# Mutating an antibody Fv against the FDX-ACB domain of phenylalanine–tRNA ligase

Target sequence: SKFPKNYRDISLIIPTHISASSVIETCKKIGIINLTEVKLIDVYTGRNIPTNFKSLTIKLTLQSKTHTLKEQEIKEIIIICTTTLKKHFNAIFR

Starting Fv: VH: QITLKESGPTLVKPTQTLTLTCTVSGFSLTENNVHWIRQPPGKALEWLGVILKLGARLYNAAFMSRLTITKDNSKNQVVLTMNNMDPVDTATYYCARNNSEDFIIDYWGQGTLVTVSS VL: DIQMTQSPSSLSASVGDRVTITCKASQDVGKDLAWYQQKPGKAPKLLIYDSGKLETGVPDRFSGSGYGTDFTFTISSLQPEDIATYFCQQDEFIPLTFGQGTKLEIK

Modelled complex:
């Protein structure tokens, strides 16, 4: 694609028994064509995280084949991802 | 009262471009998403795509090479454009609304039958 | 794509009967399953969302249940006005996908 890539990080708290790969796979399975990559940046299980929970940071790469994505379009795609993760894993976003 | 109404040609020839307009009333396109869905005769409904309240467009991959959804918020219109029509595209075409961050569709138009034949 | 398979494809029942329609998803869709009613020549109408939540204004003889891949829609006491085609739809993943429908008739 000739149009710019956009990167957004999201951080979420989930139970420790849920794998990071399950979270990433669920984002990819939503079927959003302009969401071209989802990858794990960080896993944290330290101070201020409840017992049996972990914090994940994932990077979302967004790119259109037809136009430069506007900020509002990116925001809507991110909301779809976070809504799906909330419903599927009971994720908490910060 | 929430309504959606599809309008446009009822007959198109193979290879032509179909343009359908969904005119909405009782809600704002800046706060609601509008989907296009079709039903070929005797077959299940097929989701074509959605234009979201802030303008993002999500398309069914099976149709994305020939499909464009646009809208004009001030005219309360959502437009479906589908290129290179084929007789297998004969179907009733619906527009439909959802007003949440998930994809629960709560209101549908009555649909319009589009026949693709020579 | 997630395939939605309904059973049965058609059904005849008497007024007052309990009617059950099932829907099976080819993958786990959680509770993201809706049921619609469509009468001939009319727009589809949402009855049930999130597997078992009743849409506002829908009579309580309609109900739904299920999670994951197996879902059930029930009319507790069939009324003459319930003649319609009923279909399920998953809204977890794109593309949104629909069951083929169940045509319900009165004996």
């Amino acid at each position: 694609s000739k149009f710019p890539k956009n990167y957004r990080d999201i951080s979420l708290i989930i139970p420790t028994h849920i794998s990071a790969s399950s979270v990433i796979e669920t984002c990819k399975k939503i079927g959003i064509i302009n969401l071209t990559e989802v990858k794990l940046i960080d896993v944290y299980t330290g101070r201020n995280i409840p017992t049996n929970f972990k914090s994940l940071t994932i990077k979302l790469t967004l790119q259109s084949k037809t136009h430069t994505l506007k900020e509002q379009e990116i925001k809507e795609i991110i909301i779809i991802c976070t809504t799906t993760l909330k419903k599927h894993f009971n994720a908490i976003f910060r | 009262q929430i309504t959606l109404k599809e309008s446009g040609p009822t007959l198109v020839k193979p290879t032509q471009t179909l343009t359908l307009t969904c005119t909405v009333s009782g809600f704002s396109l800046t706060e609601n998403n509008v989907h296009w869905i079709r039903q070929p005769p005797g077959k299940a409904l097929e989701w074509l795509g959605v234009i979201l309240k802030l303008g993002a467009r999500l398309y069914n991959a099976a149709f994305m090479s020939r499909l464009t959804i646009t809208k004009d918020n001030s005219k309360n219109q959502v437009v479906l454009t589908m290129n290179n029509m084929d007789p297998v595209d004969t179907a009733t075409y619906y527009c439909a609304r959802n007003n949440s961050e998930d994809f629960i569709i709560d209101y549908w138009g009555q649909g319009t039958l589009v026949t693709v034949s020579s | 794509d997630i395939q939605m398979t309904q059973s049965p494809s058609s059904l005849s029942a008497s007024v007052g009967d309990r009617v059950t329609i099932t829907c099976k998803a080819s993958q786990d869709v959680g509770k993201d399953l809706a049921w619609y009613q469509q009468k001939p020549g009319k727009a589809p109408k949402l009855l049930i969302y999130d597997s078992g939540k009743l849409e506002t204004g829908v009579p309580d003889r309609f109900s739904g249940s299920g999670y994951g891949t197996d879902f059930t829609f029930t009319i507790s006491s069939l009324q003459p006005e319930d003649i319609a085609t009923y279909f399920c739809q998953q809204d977890e993943f794109i593309p949104l996908t629909f069951g083929q429908g169940t045509k319900l008739e009165i004996k």

The target is the FDX-ACB domain of the phenylalanine–tRNA ligase beta subunit from Blochmanniella floridana. At the starting site, VH meets a target helix around Glu76 and Ile80, VL meets target Lys29 to Gly31, and aspartates from both chains pair with target Lys87. Numbering is sequential along each chain. All structures and binding outcomes here are computed predictions, not laboratory measurements.

## 1. VH 52, 59 and 101

This step changes VH leucine 52 to histidine, tyrosine 59 to valine and glutamate 101 to methionine. Leu52 rests on target Glu76 and Ile80, Tyr59 grazes Ile33, and Glu101 touches Ile79.

The variant is predicted to bind far less avidly than the starting design, which stays. No reliable pose emerges, so contacts cannot explain the loss.

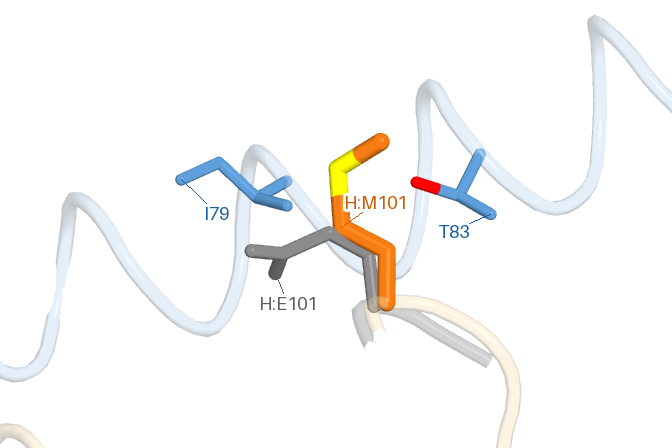
VH glutamate 101 (gray) to methionine (orange), overlaid on the earlier pose, with target Ile79 and Thr83 (blue). These views use one predicted model apiece and draw its polar contacts as dashes; the text follows the consensus of the predictions, so the two can differ.

## 2. VH 56

The mutation is VH alanine 56 to valine. Ala56 touches target Glu73 and Glu76, and its backbone hydrogen-bonds to Glu76.

The computed outcome is a large improvement, making this the best design so far. Val56 keeps those contacts and reaches target Ile77, so its extra methyl groups probably fill a hydrophobic gap. VL also gains contacts with target Thr84, Lys87 and His88.

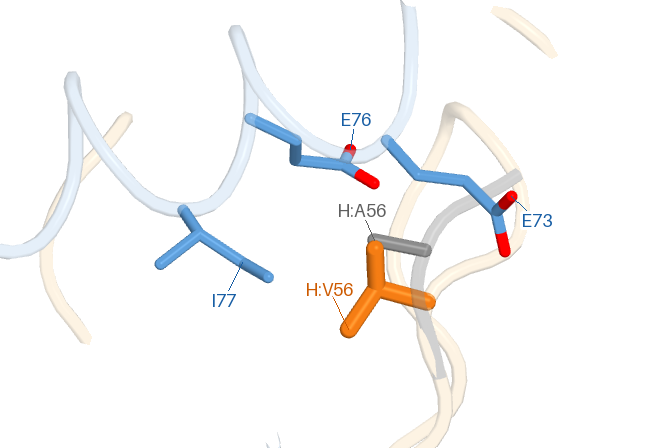
VH alanine 56 to valine, with target Glu73, Glu76 and Ile77.

## 3. VH 52 and 54, VL 32

VH leucine 52 to phenylalanine and leucine 54 to alanine join VL aspartate 32 to tryptophan. Both leucines touch target Glu76, Leu54 also meets Gln72, and Asp32 forms a salt bridge with Lys87.

Predicted binding deteriorates, and the mutations are dropped. Phe52 reaches target Ile80, Ala54 keeps leucine's contacts, and Trp32 lies against Lys87, which now pairs with VL Asp91. The pose shifts, however, separating VH Asp102 from target Lys87 and VH Phe103 from Ile80, which may outweigh the gains.

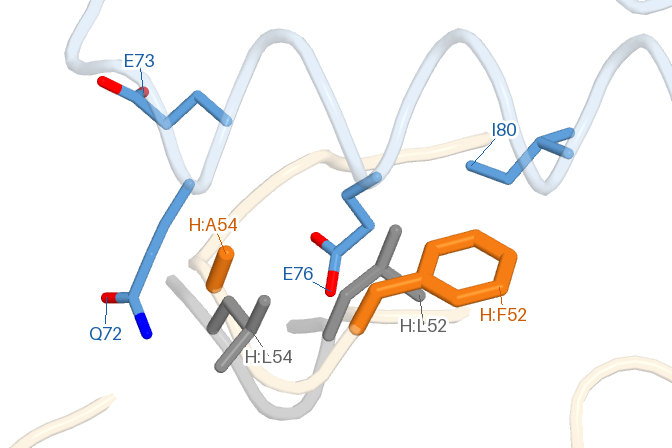
VH leucine 54 to alanine and leucine 52 to phenylalanine, with target Gln72, Glu73, Glu76 and Ile80.

## 4. VL 94

The mutation is VL isoleucine 94 to phenylalanine. Ile94 touches target Gly31 and shares a backbone hydrogen bond with Ile30.

As modelled, this is a large loss for binding, so isoleucine stays. Phe94 keeps the bond but leans on target Ile30, while VL Asp50 loses its salt bridge to Lys87 and VH Glu101 leaves Ile79. The ring may be too bulky to seat without disturbing distant contacts.

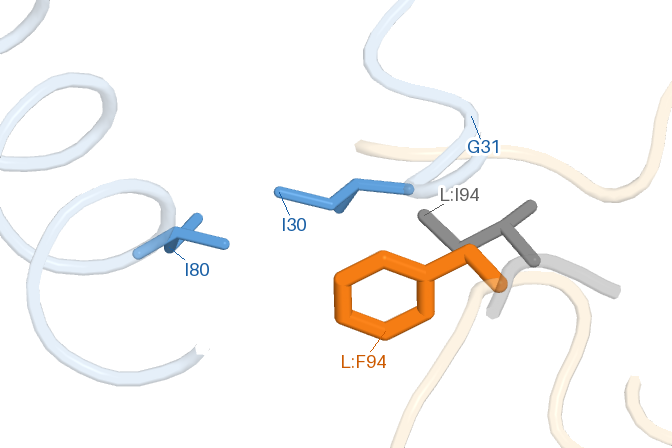
VL isoleucine 94 to phenylalanine, with target Ile30, Gly31 and Ile80.

## 5. VH 56, 101 and 104

This step changes VH valine 56 to tyrosine, glutamate 101 to isoleucine and isoleucine 104 to glutamate. Val56 touches target Glu73, Glu76 and Ile77, Glu101 meets Ile79 and Thr83, and Ile104 brushes Lys87.

Here the mutations sharply lower predicted binding and are discarded. There is no dependable pose to interpret, though tyrosine may overfill valine's space.

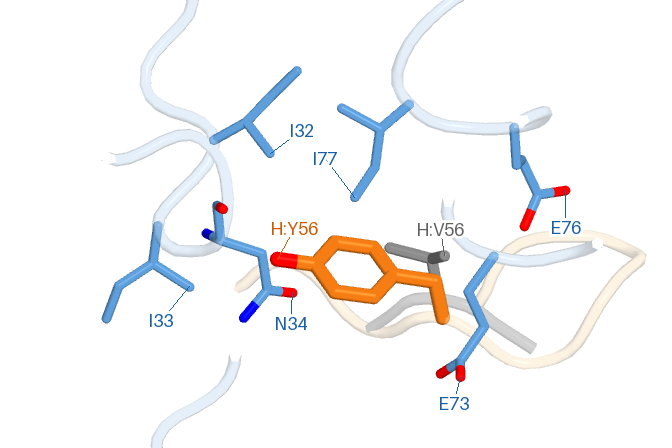
VH valine 56 to tyrosine, overlaid on the earlier pose, with target residues including Glu73, Glu76 and Ile77.

## 6. VH 54, VL 32 and 92

VH leucine 54 to alanine joins VL aspartate 32 to tryptophan and glutamate 92 to phenylalanine. Leu54 touches target Gln72 and Glu76, Asp32 pairs with Lys87, and Glu92 touches Thr84 and hydrogen-bonds to His88.

Our model suggests that these mutations enhance recognition, giving the best design so far. Ala54 adds contact with target Glu73, Trp32 lies against Lys87, and Phe92 covers Lys87 and His88. The rings plausibly shelter the lysine's hydrocarbon stem while VL Asp91 newly pairs with its charge. Step 3 differs at both VH 52 and VL 92, so Phe92 cannot take sole credit.

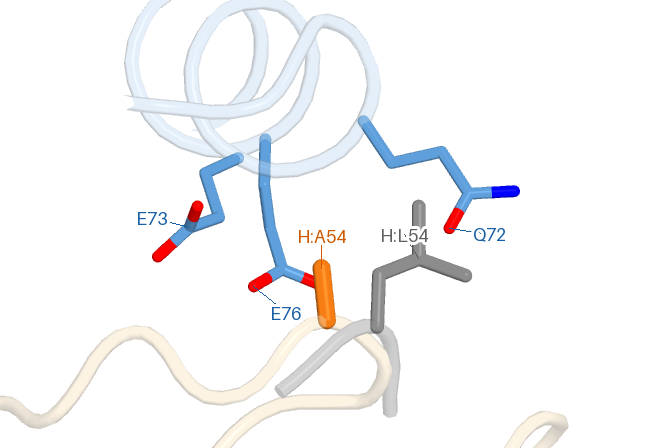
VH leucine 54 to alanine, with target Gln72, Glu73 and Glu76.

## 7. VH 52, 58 and 100

This step changes VH leucine 52 to phenylalanine, leucine 58 to isoleucine and serine 100 to aspartate. Leu52 touches target Glu76 and Ile80, Leu58 spans Ile32 and Ile80, and Ser100 has no lasting contact.

The variant is expected to bind about as well as the best design so far, which stays. Phe52 keeps leucine's partners, Ile58 trades target Ile80 for Ile30, and Asp100 remains unengaged. Target Lys87 loses salt bridges but gains a backbone hydrogen bond, so the changes may cancel.

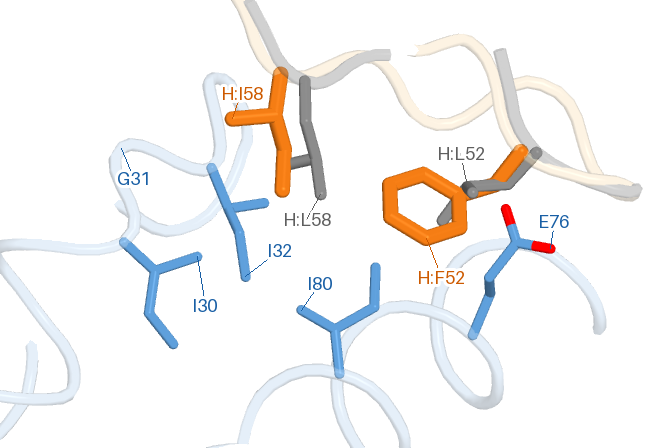
VH leucine 58 to isoleucine and leucine 52 to phenylalanine, with target Ile30, Ile32, Glu76 and Ile80.

## 8. VH 54 and 59, VL 92

VH alanine 54 to histidine and tyrosine 59 to histidine join VL phenylalanine 92 to isoleucine. Ala54 touches target Gln72, Glu73 and Glu76, Tyr59 meets Ile33, and Phe92 covers Lys87 and His88.

The computed outcome for engagement is a large loss, and nothing is kept. His59 and Ile92 retain the old partners, but His54 misses target Glu73. VL Asp91 also releases target Lys87 and VH Leu58 leaves Ile80, suggesting a poorer fit across both chains.

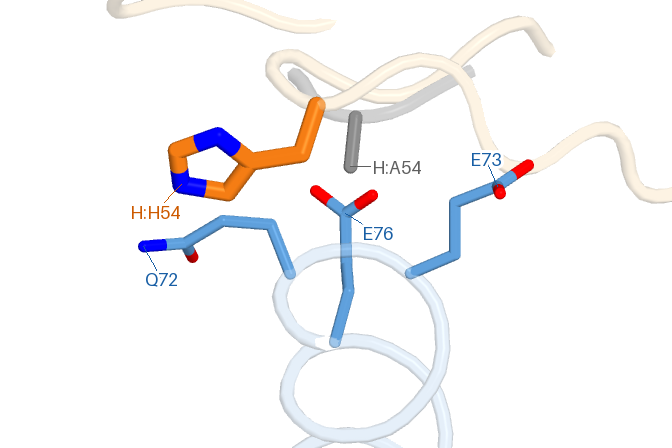
VH alanine 54 to histidine, with target Gln72, Glu73 and Glu76.

## 9. VH 53 and 102, VL 29

VH lysine 53 to proline and aspartate 102 to asparagine join VL valine 29 to isoleucine. The Lys53 backbone hydrogen-bonds to target Glu76, Asp102 pairs with Lys87, and Val29 has no stable contact.

Predicted binding improves, and all three mutations carry forward. Asn102 rests against target Lys87 and hydrogen-bonds to it, while Ile29 stays unengaged. VH positions 53 and 56 lose their backbone bonds to target Glu76. A neutral amide may suit a lysine already paired with VL Asp91, though no mutation is isolated.

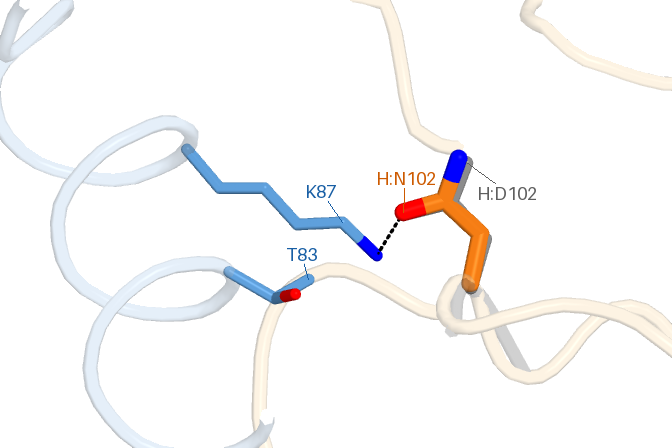
VH aspartate 102 to asparagine, with target Thr83 and Lys87.

## 10. VH 57

The mutation is VH arginine 57 to leucine. Arg57 makes no lasting target contact.

As modelled, this is a non-event for binding, and arginine stays. Leu57 is equally unengaged, probably explaining why removing the charge matters little.

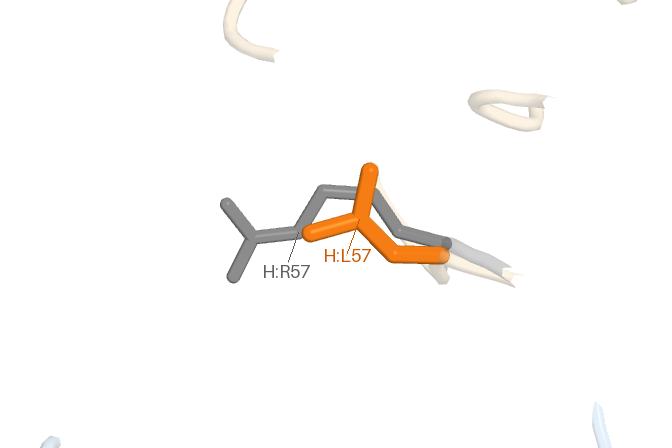
VH arginine 57 to leucine, with no target residue near enough to draw.

## 11. VH 52, 53 and 102

This step changes VH leucine 52 to isoleucine, proline 53 to glycine and asparagine 102 to leucine. Leu52 touches target Glu76 and Ile80, Pro53 grazes Glu76, and Asn102 bonds to Lys87.

Here the mutations greatly lower predicted binding and are dropped. Ile52 and Gly53 keep similar contacts, but Leu102 loses target Lys87 and VH Val56 leaves Glu76. The missing amide and a more flexible loop may both contribute.

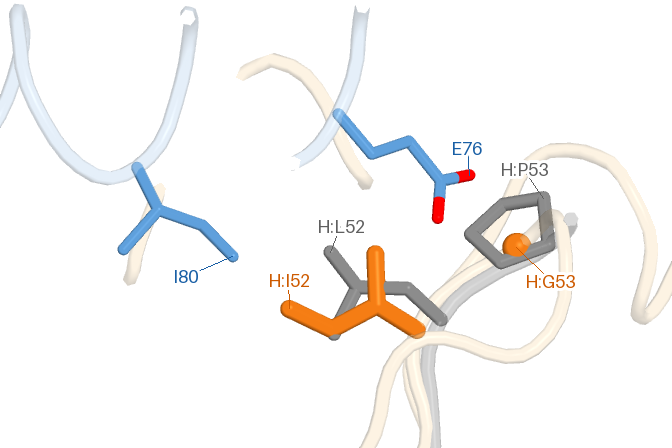
VH leucine 52 to isoleucine and proline 53 to glycine, with target Glu76 and Ile80.

## 12. VH 54, VL 30 and 32

VH alanine 54 to phenylalanine joins VL glycine 30 to serine and tryptophan 32 to phenylalanine. Ala54 touches target Gln72, Glu73 and Glu76, Gly30 has no steady partner, and Trp32 meets Lys87.

Our model suggests that the mutations hinder recognition, so none is kept. Ser30 stays unengaged and Phe32 retains target Lys87, but Phe54 misses Glu73. VL Phe93 also loses target Lys29, Ile30 and Thr84, which may outweigh new backbone hydrogen bonds elsewhere.

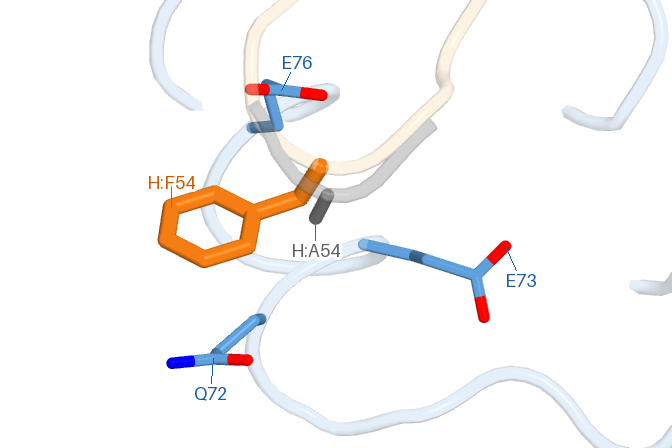
VH alanine 54 to phenylalanine, with target Gln72, Glu73 and Glu76.

## 13. VH 53, 54 and 102

This step changes VH proline 53 to serine, alanine 54 to tyrosine and asparagine 102 to histidine. Pro53 brushes target Glu76, Ala54 touches Gln72, Glu73 and Glu76, and Asn102 bonds to Lys87.

The variant is predicted to bind far less avidly than the best design so far, which stays. Ser53 and VH Val56 restore backbone bonds to target Glu76, but Tyr54 misses Glu73 and His102 loses Lys87. The restored bonds apparently cannot compensate.

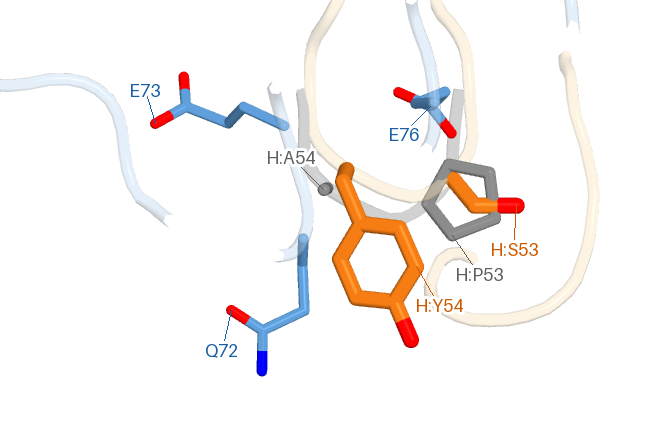
VH alanine 54 to tyrosine and proline 53 to serine, with target Gln72, Glu73 and Glu76.

## 14. VH 57 and 58, VL 94

VH arginine 57 to lysine and leucine 58 to asparagine join VL isoleucine 94 to leucine. Arg57 is unengaged, Leu58 spans target Ile32 and Ile80, and Ile94 now only grazes Ile30.

The computed outcome for engagement is a loss, and the mutations are discarded. Lys57 and Leu94 change little, but Asn58 merely skims target Ile30 to Ile32, and VH Asn102 loses its bond to Lys87. A polar amide probably suits the isoleucine patch poorly.

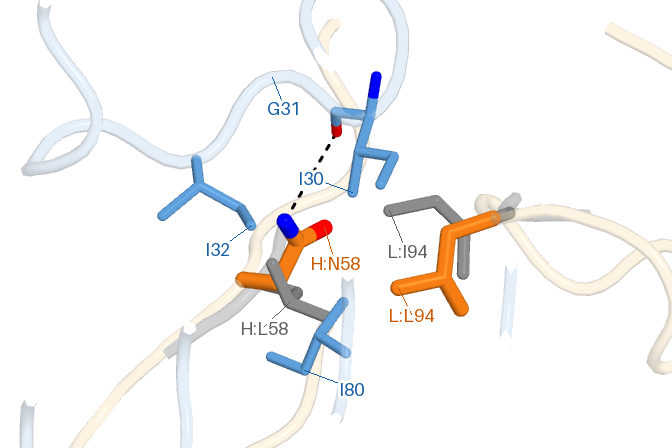
VH leucine 58 to asparagine and VL isoleucine 94 to leucine, with target Ile30, Gly31, Ile32 and Ile80.

## 15. VH 52, 59 and 103

This step changes VH leucine 52 to isoleucine, tyrosine 59 to histidine and phenylalanine 103 to leucine. Leu52 touches target Glu76 and Ile80, Tyr59 meets Ile33, and Phe103 brushes Lys87.

Predicted binding deteriorates sharply, and nothing is kept. Ile52 retains leucine's partners, His59 loses target Ile33, and Leu103 skims Thr83. VH Asn102 also loses its bond to target Lys87, a plausible contributor.

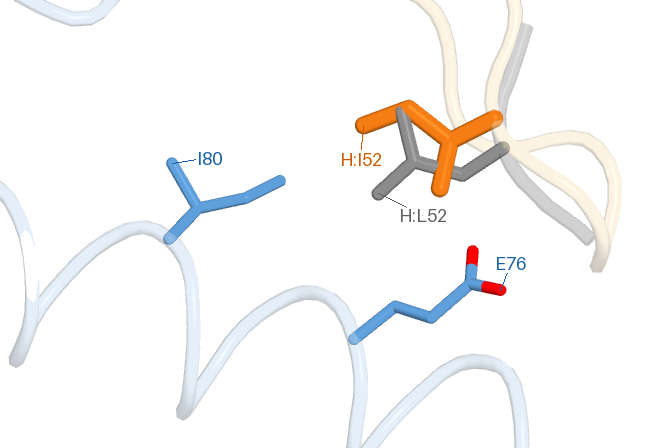
VH leucine 52 to isoleucine, with target Glu76 and Ile80.

## What this target wants

The overall best design comes from step 9 and is predicted to bind far better than the start, in a confidently modelled pose. It carries VH Pro53, Ala54, Val56 and Asn102, with VL Ile29, Trp32 and Phe92.

Final Fv: VH: QITLKESGPTLVKPTQTLTLTCTVSGFSLTENNVHWIRQPPGKALEWLGVILPAGVRLYNAAFMSRLTITKDNSKNQVVLTMNNMDPVDTATYYCARNNSENFIIDYWGQGTLVTVSS VL: DIQMTQSPSSLSASVGDRVTITCKASQDIGKWLAWYQQKPGKAPKLLIYDSGKLETGVPDRFSGSGYGTDFTFTISSLQPEDIATYFCQQDFFIPLTFGQGTKLEIK

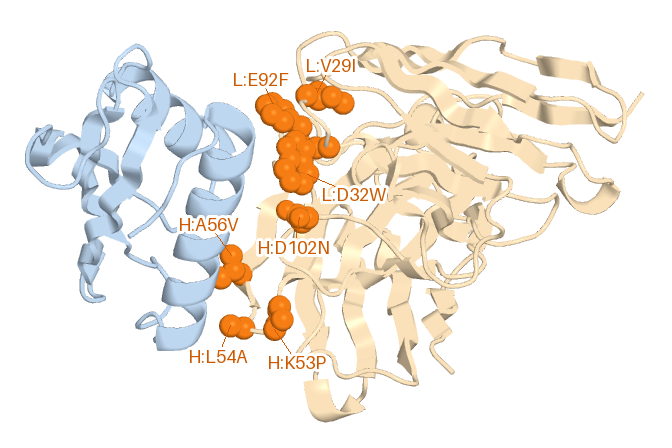
The final complex, with the target pale blue, the Fv pale orange and mutated side chains as orange spheres.

Along target Gln72 to Ile77, the predictions favor compact side chains: alanine at VH 54 and valine at VH 56, the only gain traced to one mutation. The target's isoleucine patch appears to suit hydrophobic VH Leu52, Leu58, Tyr59 and Met64. Around target Lys87 and His88, the predictions favor aromatic VL Trp32, Phe92 and Phe93, acidic VL Asp91, and a neutral hydrogen-bonding partner in VH Asn102.

They argue directly against phenylalanine at VL 94. From combined mutations only, they also caution against rings at VH 54 or 56, isoleucine or histidine at VH 52, asparagine at VH 58, replacing VH Tyr59, and breaking the bond between VH Asn102 and target Lys87.